Engineer: The target is a macro domain-containing protein from Actinomycetes.

Target sequence: MTDLTVHLGDITRFPADAIVNAANPSLLGGGGVDGAIHRAAGPQLLAACRSLGGARVGEAKSTAAFGIATARMIIHTVGPVYREHEPHRAAELLADCYRHSLDLAEGMTSIAFPAISTGAYGYPAQAAAGVAVGAIRQWMTAHPSTSLRTITLVAHSAADERVLRDALAR

Starting minibinder: MELKLTAEERLKLLDEIISELEKKLASGSLSDDEREDLEDEIFFLKNQKFQVEVFGDSEMGKIIAKYMKYEAGNAKESLERVRSN

Predicted structure:
């Protein structure tokens, strides 16, 4: 039985077997949570990411967590820039980020997600939360034998936490 | 996706921006907050330079260039911002 929960806090300090990084297509670092993860993990993360060769929007790829002691694995996923797509296509791509990240967490007990695409990439927060919760629930239904016990959506602000809790209540 | 500059042109612009910011950092007239902000900007731009060096004008490089617009603007816009300060 897998729990889907919301946590207000810093994903780089959140204990989970896997944490997800909201990356850009280079997988070589950026701003926001991506920058925070790279700073916390140290320079070995960048070296490992170079070997991945980038990723397309909606894809996910994994690395070790290096200097982030609270995690074993980092899953790098590339969310859509909202205005670059028709709304339904942006939703499909965002959902793919969650599904592919969950697939990579096979064999893990816990995974934590940051907000994906809601910052500079412009995805409306309520719509993105709906996509995240929907994609995760669909994945859980499709994988009743998963090793995952806890899936956590980590919010950076109280406002974002409220949006996620509202989405979860539906 | 529309790409206005080649990888070589983007690298040149990034080098110009980084050089200007490093000169400001060396000036010795910055507050602690201004120095920290400037160091963060230089770090971020050097990271963008690395991405351009790795991917160039490849298909992935074109996608990355498009995404750079949303993270910190493209190199040409960034240089104009620095020069206007």

Analyst: All structures and outcomes here are computed, not measured.

Engineer: How does Gln48→Tyr + Phe50→Ser in the binder alter the interaction?

Analyst: It is predicted to be greatly enhanced, and this design becomes the template for further mutations. Both positions are on helix 2. Residue 48 has no lasting target contact before or after. Phe50 lies against the target's Leu28, Leu46 and Arg50, whereas the small serine only grazes Arg50. The contacts don't explain the gain, and neither mutation can be credited alone.

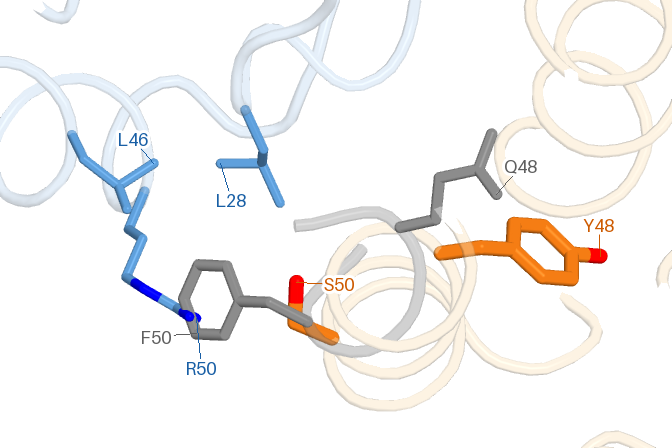
Gln48→Tyr + Phe50→Ser with target Leu28, Leu46 and Arg50, showing old side chains in gray, new ones in orange and target residues in blue. These views use one predicted model apiece and draw its polar contacts as dashes; the text follows the consensus of the predictions, so the two can differ.

Engineer: I'm thinking about Tyr70→Gln + Glu71→Gln on helix 3. Worth it?

Analyst: Probably not; binding is predicted to fall sharply. Tyr70 rests against the target's Val81, Arg83, Glu84 and Tyr121 and hydrogen-bonds to Glu84, while binder Glu71 hydrogen-bonds to Tyr121. The mutant cannot be placed reliably on the target. Losing the ring, the charge or both could be responsible.

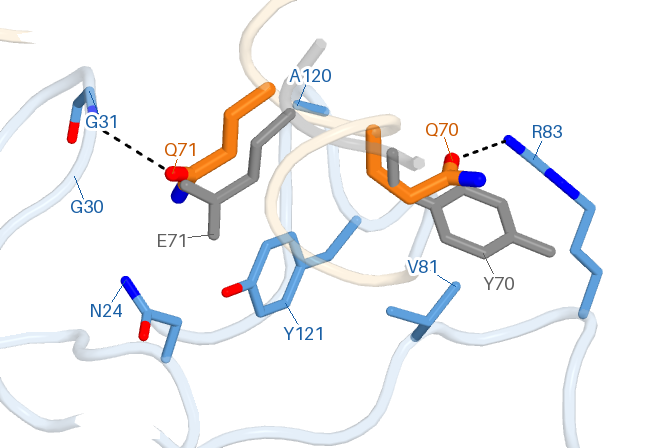
Tyr70→Gln + Glu71→Gln, with target residues including Asn24, Val81, Arg83 and Tyr121.

Engineer: Does Phe55→Tyr leave binding intact?

Analyst: No, it impairs predicted binding. From helix 2, Phe55 covers the target's loop residues Ser26, Leu28, Gly53 and Gly54. Tyrosine hydrogen-bonds to the backbone of Ser26 and Gly54 but packs only against Ser26, and contacts shift elsewhere too. Glycines leave flat backbone exposed for a ring to lie on, which may be worth more than the new bonds.

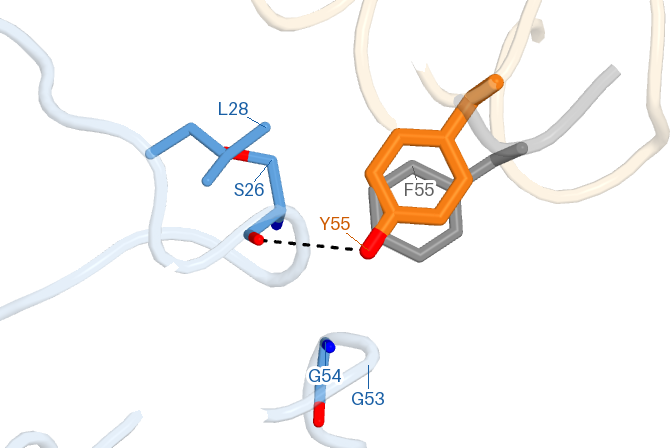
Phe55→Tyr beside target Ser26, Leu28, Gly53 and Gly54.

Engineer: What does Val54→Leu + Met60→Tyr do to the interaction?

Analyst: It is greatly diminished in the prediction. Val54 on helix 2 sits against target Leu28, but the longer leucine only brushes Leu28 and Arg50. On helix 3, Met60 touches target Ala55; tyrosine instead meets Pro25 and Gly54 and hydrogen-bonds to the backbone of Pro25 and Ala55. The binder's Phe55, Tyr67 and Tyr70 all lose some packing, so extra bulk at either site may unseat it.

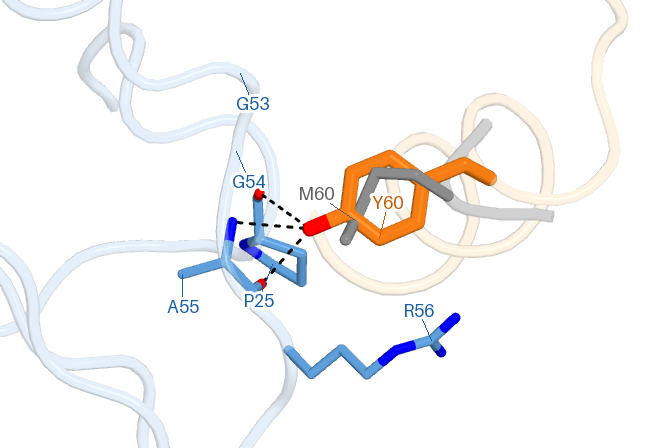
Met60→Tyr, with target residues including Pro25, Gly54 and Ala55.

Engineer: Is Gln51→Asn worth making?

Analyst: Probably not; weaker binding is expected. Gln51 on helix 2 hydrogen-bonds to target Ser26 and lies against Ser26 and Leu28. Asparagine, one carbon shorter, keeps the bond and the Leu28 contact but loses the packing against Ser26. Binder Met60 also leaves target Ala55. Reach seems to matter as well as the amide.

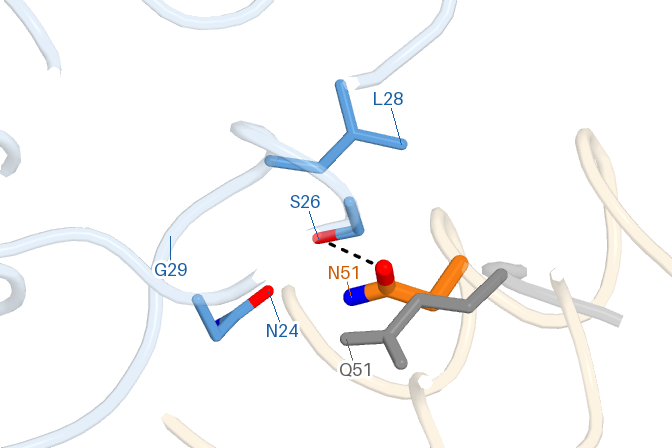
Gln51→Asn with target Asn24, Ser26, Leu28 and Gly29.

Engineer: Does binding hold up with Tyr67→Gly?

Analyst: No, it is predicted to suffer badly. Tyr67 extends from helix 3 among the target's Pro25, Val57, Pro80, Val81 and Tyr121, hydrogen-bonding to His85 and the Val81 backbone. With glycine, no dependable bound arrangement emerges. It presumably leaves that largely nonpolar patch uncovered, and its flexibility may loosen the helix.

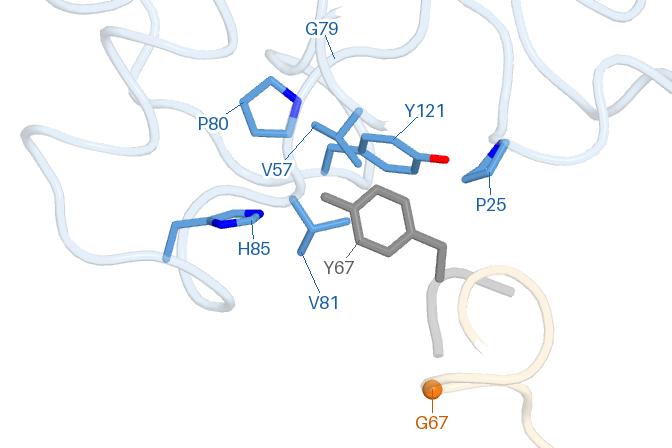
Tyr67→Gly laid onto the template's pose, with target residues including Pro25, Val57, Val81 and Tyr121.

Engineer: How does Lys66→Met change the interaction?

Analyst: It is predicted to be enhanced, and the mutation joins the template. Lys66 on helix 3 forms a salt bridge with target Glu84; methionine keeps the packing without the charge. Exposed salt bridges often contribute little, since water competes for both partners. The neighbouring Tyr67 also resettles, trading target Pro80 and its bonds to Val81 and His85 for Val78 and a bond to the Gly79 backbone, while binder Met60 gains target Pro25. The benefit may come from this adjusted fit.

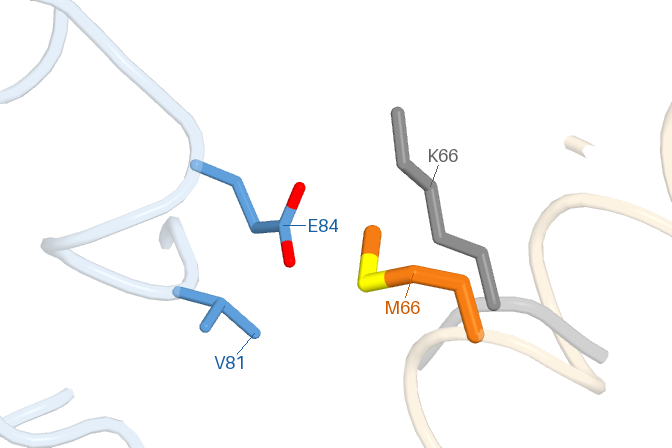
Lys66→Met beside target Val81 and Glu84.

Engineer: Would Tyr67→Ser be worthwhile?

Analyst: Probably not; a large drop in binding is predicted. Tyr67 now touches the target's Asn24, Pro25, Val57, Val78, Val81 and Tyr121, and with serine the binder's placement becomes uncertain. Serine has a hydroxyl too, but likely cannot fill that space or reach the target's Gly79.

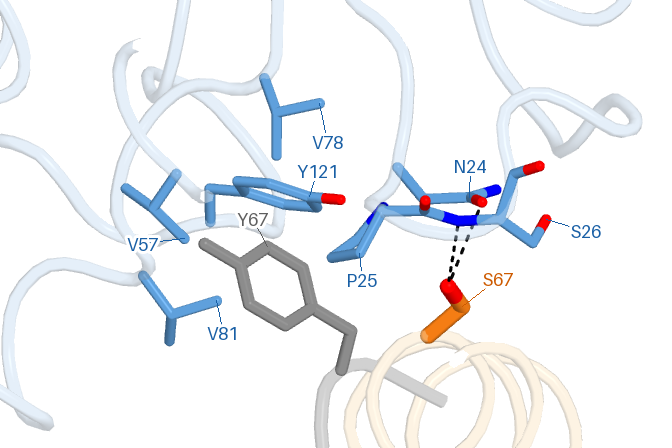
Tyr67→Ser, with target residues including Pro25, Val57, Val78 and Tyr121.

Engineer: Does Met66→Lys + Tyr67→Ser preserve binding?

Analyst: No, modelled binding is severely impaired. Lysine restores the salt bridge to target Glu84, but Ser67 reaches only Pro25 of the tyrosine's former partners, and binder Tyr70 loses its hydrogen bond to target Arg83. The charge pair apparently cannot make up for the ring.

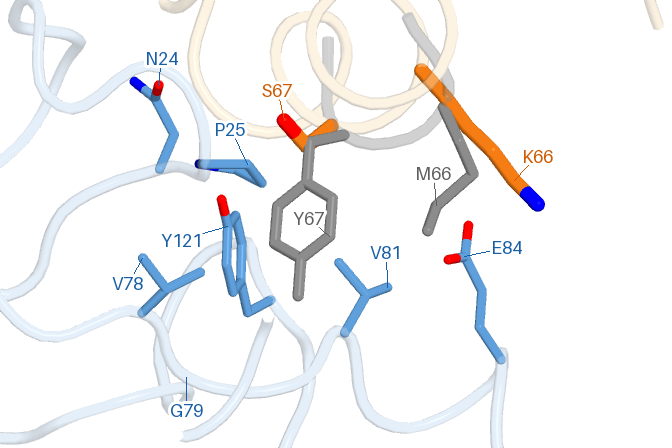
Met66→Lys + Tyr67→Ser, with target residues including Pro25, Val81, Glu84 and Tyr121.

Engineer: How does Met60→Gln + Tyr67→Ser affect the interaction?

Analyst: The computed interaction is much diminished. In the template, Met60 lies against target Pro25 and Ala55, and Tyr67 covers the adjoining patch. The mutant's position is too uncertain to assign contacts. Ser67 alone already does comparable harm, so this says little about Gln60.

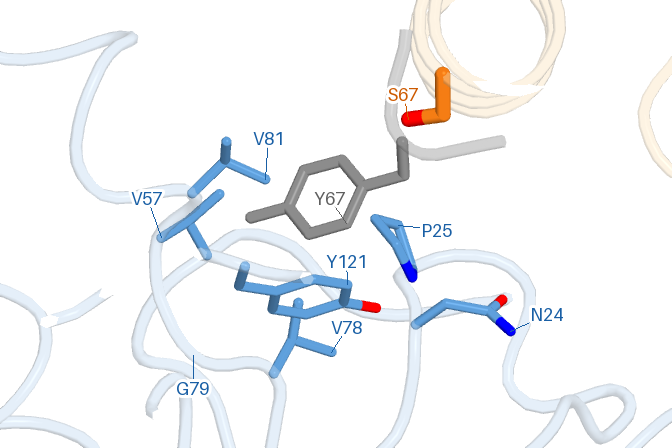
Tyr67→Ser laid onto the template's pose, with target residues including Pro25, Val78 and Gly79.

Engineer: And Met60→Gln by itself, is that worth it?

Analyst: Probably not; binding is predicted to fall. Glutamine is similar in length but polar, and replaces the packing against target Pro25 and Ala55 with hydrogen bonds to their backbone. Such bonds must first displace water, so nonpolar contact may be the better bargain here.

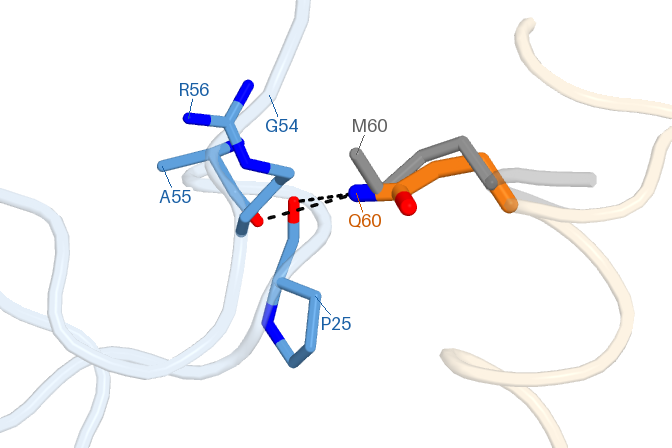
Met60→Gln with target Pro25, Gly54, Ala55 and Arg56.

Engineer: Does Tyr67→Ser + Met68→Tyr leave binding intact?

Analyst: No, a heavy loss is expected. Met68 on helix 3 touches target Asn24 in the template, and the mutant has no trustworthy bound structure. A tyrosine one position along doesn't appear to replace Tyr67, plausibly because each helical step turns a side chain about 100 degrees. Its own effect remains unknown.

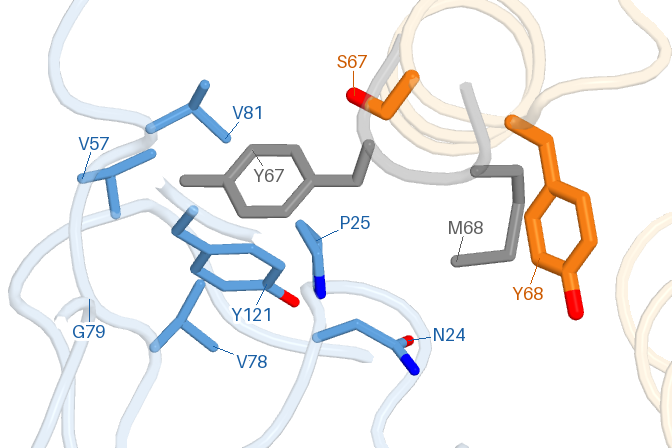
Tyr67→Ser + Met68→Tyr laid onto the template's pose, with target residues including Asn24, Pro25 and Tyr121.

Engineer: What happens to the interaction with Gln51→Tyr + Tyr67→Leu?

Analyst: It is predicted to weaken greatly. The mutations replace the side chains that hydrogen-bond to target Ser26 and Gly79, and no clear docking arrangement results. Leucine is nonpolar but may lack the reach for Tyr67's patch, or Tyr51 may be too bulky. This round can't separate the two.

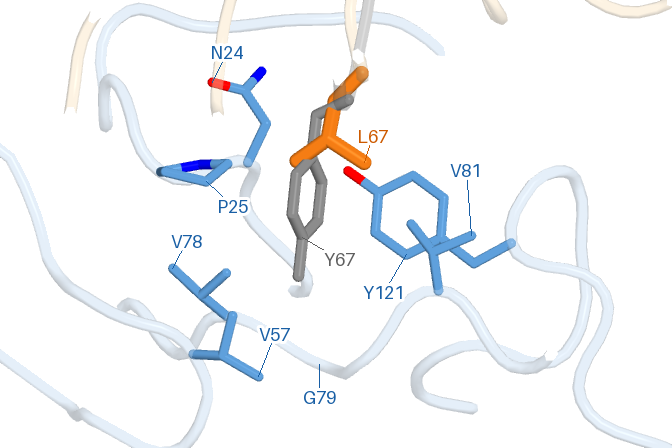
Tyr67→Leu laid onto the template's pose, with target residues including Val57, Val78, Gly79 and Val81.

Engineer: I'm considering Tyr70→Phe. Worth it?

Analyst: Probably not; predicted binding falls steeply. Phenylalanine still meets the target's Val81 and Tyr121 and adds Ala120, but it loses the hydrogen bonds to Arg83 and Glu84 in the target's helix. Binder Glu71 gains bonds to target Asn24 and the Gly31 backbone, while binder Met60 loses Ala55. Only a hydroxyl is removed, which suggests its bonds help seat the binder.

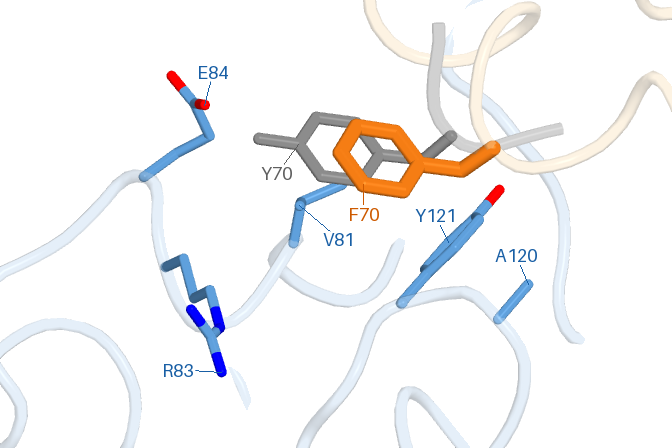
Tyr70→Phe with target Val81, Arg83, Glu84, Ala120 and Tyr121.

Engineer: Is binding maintained with Phe55→His + Tyr70→Val?

Analyst: No, it is strongly impaired in the prediction. The more polar histidine keeps no stable hold where Phe55 covers target Ser26, Gly53 and Gly54. Valine touches target Val81, Ala120 and Tyr121 but lacks the bonds to Arg83 and Glu84. Binder Gln51 also loses its bond to Ser26. Either mutation could contribute.

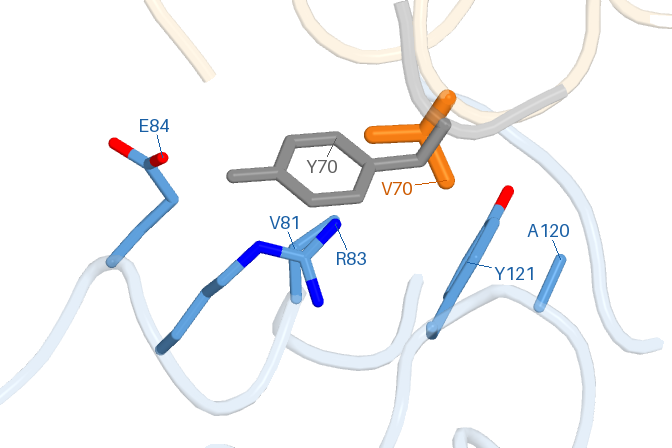
Tyr70→Val with target Val81, Arg83, Glu84, Ala120 and Tyr121.

Engineer: How does Tyr67→Thr alter the interaction?

Analyst: It is expected to be far weaker. Threonine just skims target Pro25, giving up the rest of the patch and the Gly79 bond. The binder's Met66 also loses target Glu84, and Tyr70 its bond to target Arg83, so the large ring probably steadies its neighbours too.

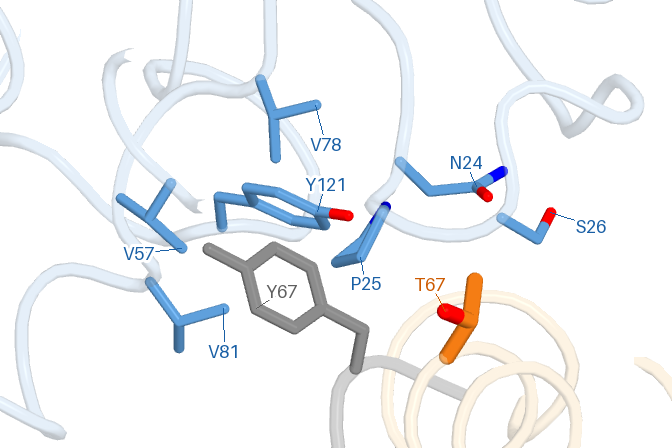
Tyr67→Thr, with target residues including Pro25, Val57, Val78 and Val81.

Engineer: Which design is best overall?

Analyst: The template carrying Gln48→Tyr + Phe50→Ser + Lys66→Met. Its predicted binding is far better than the starting design's, and its interface is modelled with confidence.

Final sequence: MELKLTAEERLKLLDEIISELEKKLASGSLSDDEREDLEDEIFFLKNYKSQVEVFGDSEMGKIIAMYMKYEAGNAKESLERVRSN

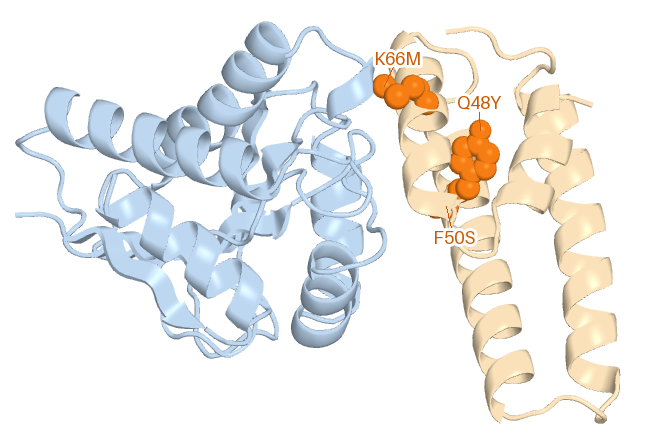
The final complex, with the target pale blue, the binder pale orange and side chains that differ from the start as orange spheres.

Engineer: What does this target want from a binder?

Analyst: The predictions favor two tyrosines on helix 3. Tyr67 fills the target's patch around Pro25, Val57, Val78, Val81 and Tyr121 and bonds to Gly79. Tyr70 combines ring packing with hydrogen bonds to target Arg83 and Glu84. Methionine is preferred to glutamine at binder position 60 and to lysine at 66.

On helix 2, they favor Gln51 reaching target Ser26 and Phe55 lying over target Gly53 and Gly54. Tyr48 and Ser50 are favored as a pair, for unclear reasons. The binder's Val54, Met68 and Glu71 also touch the target, but none is changed alone.

The predictions argue against shrinking binder residues 51 or 67, removing the hydroxyl at 70, or trading nonpolar packing at 55 or 60 for backbone hydrogen bonds.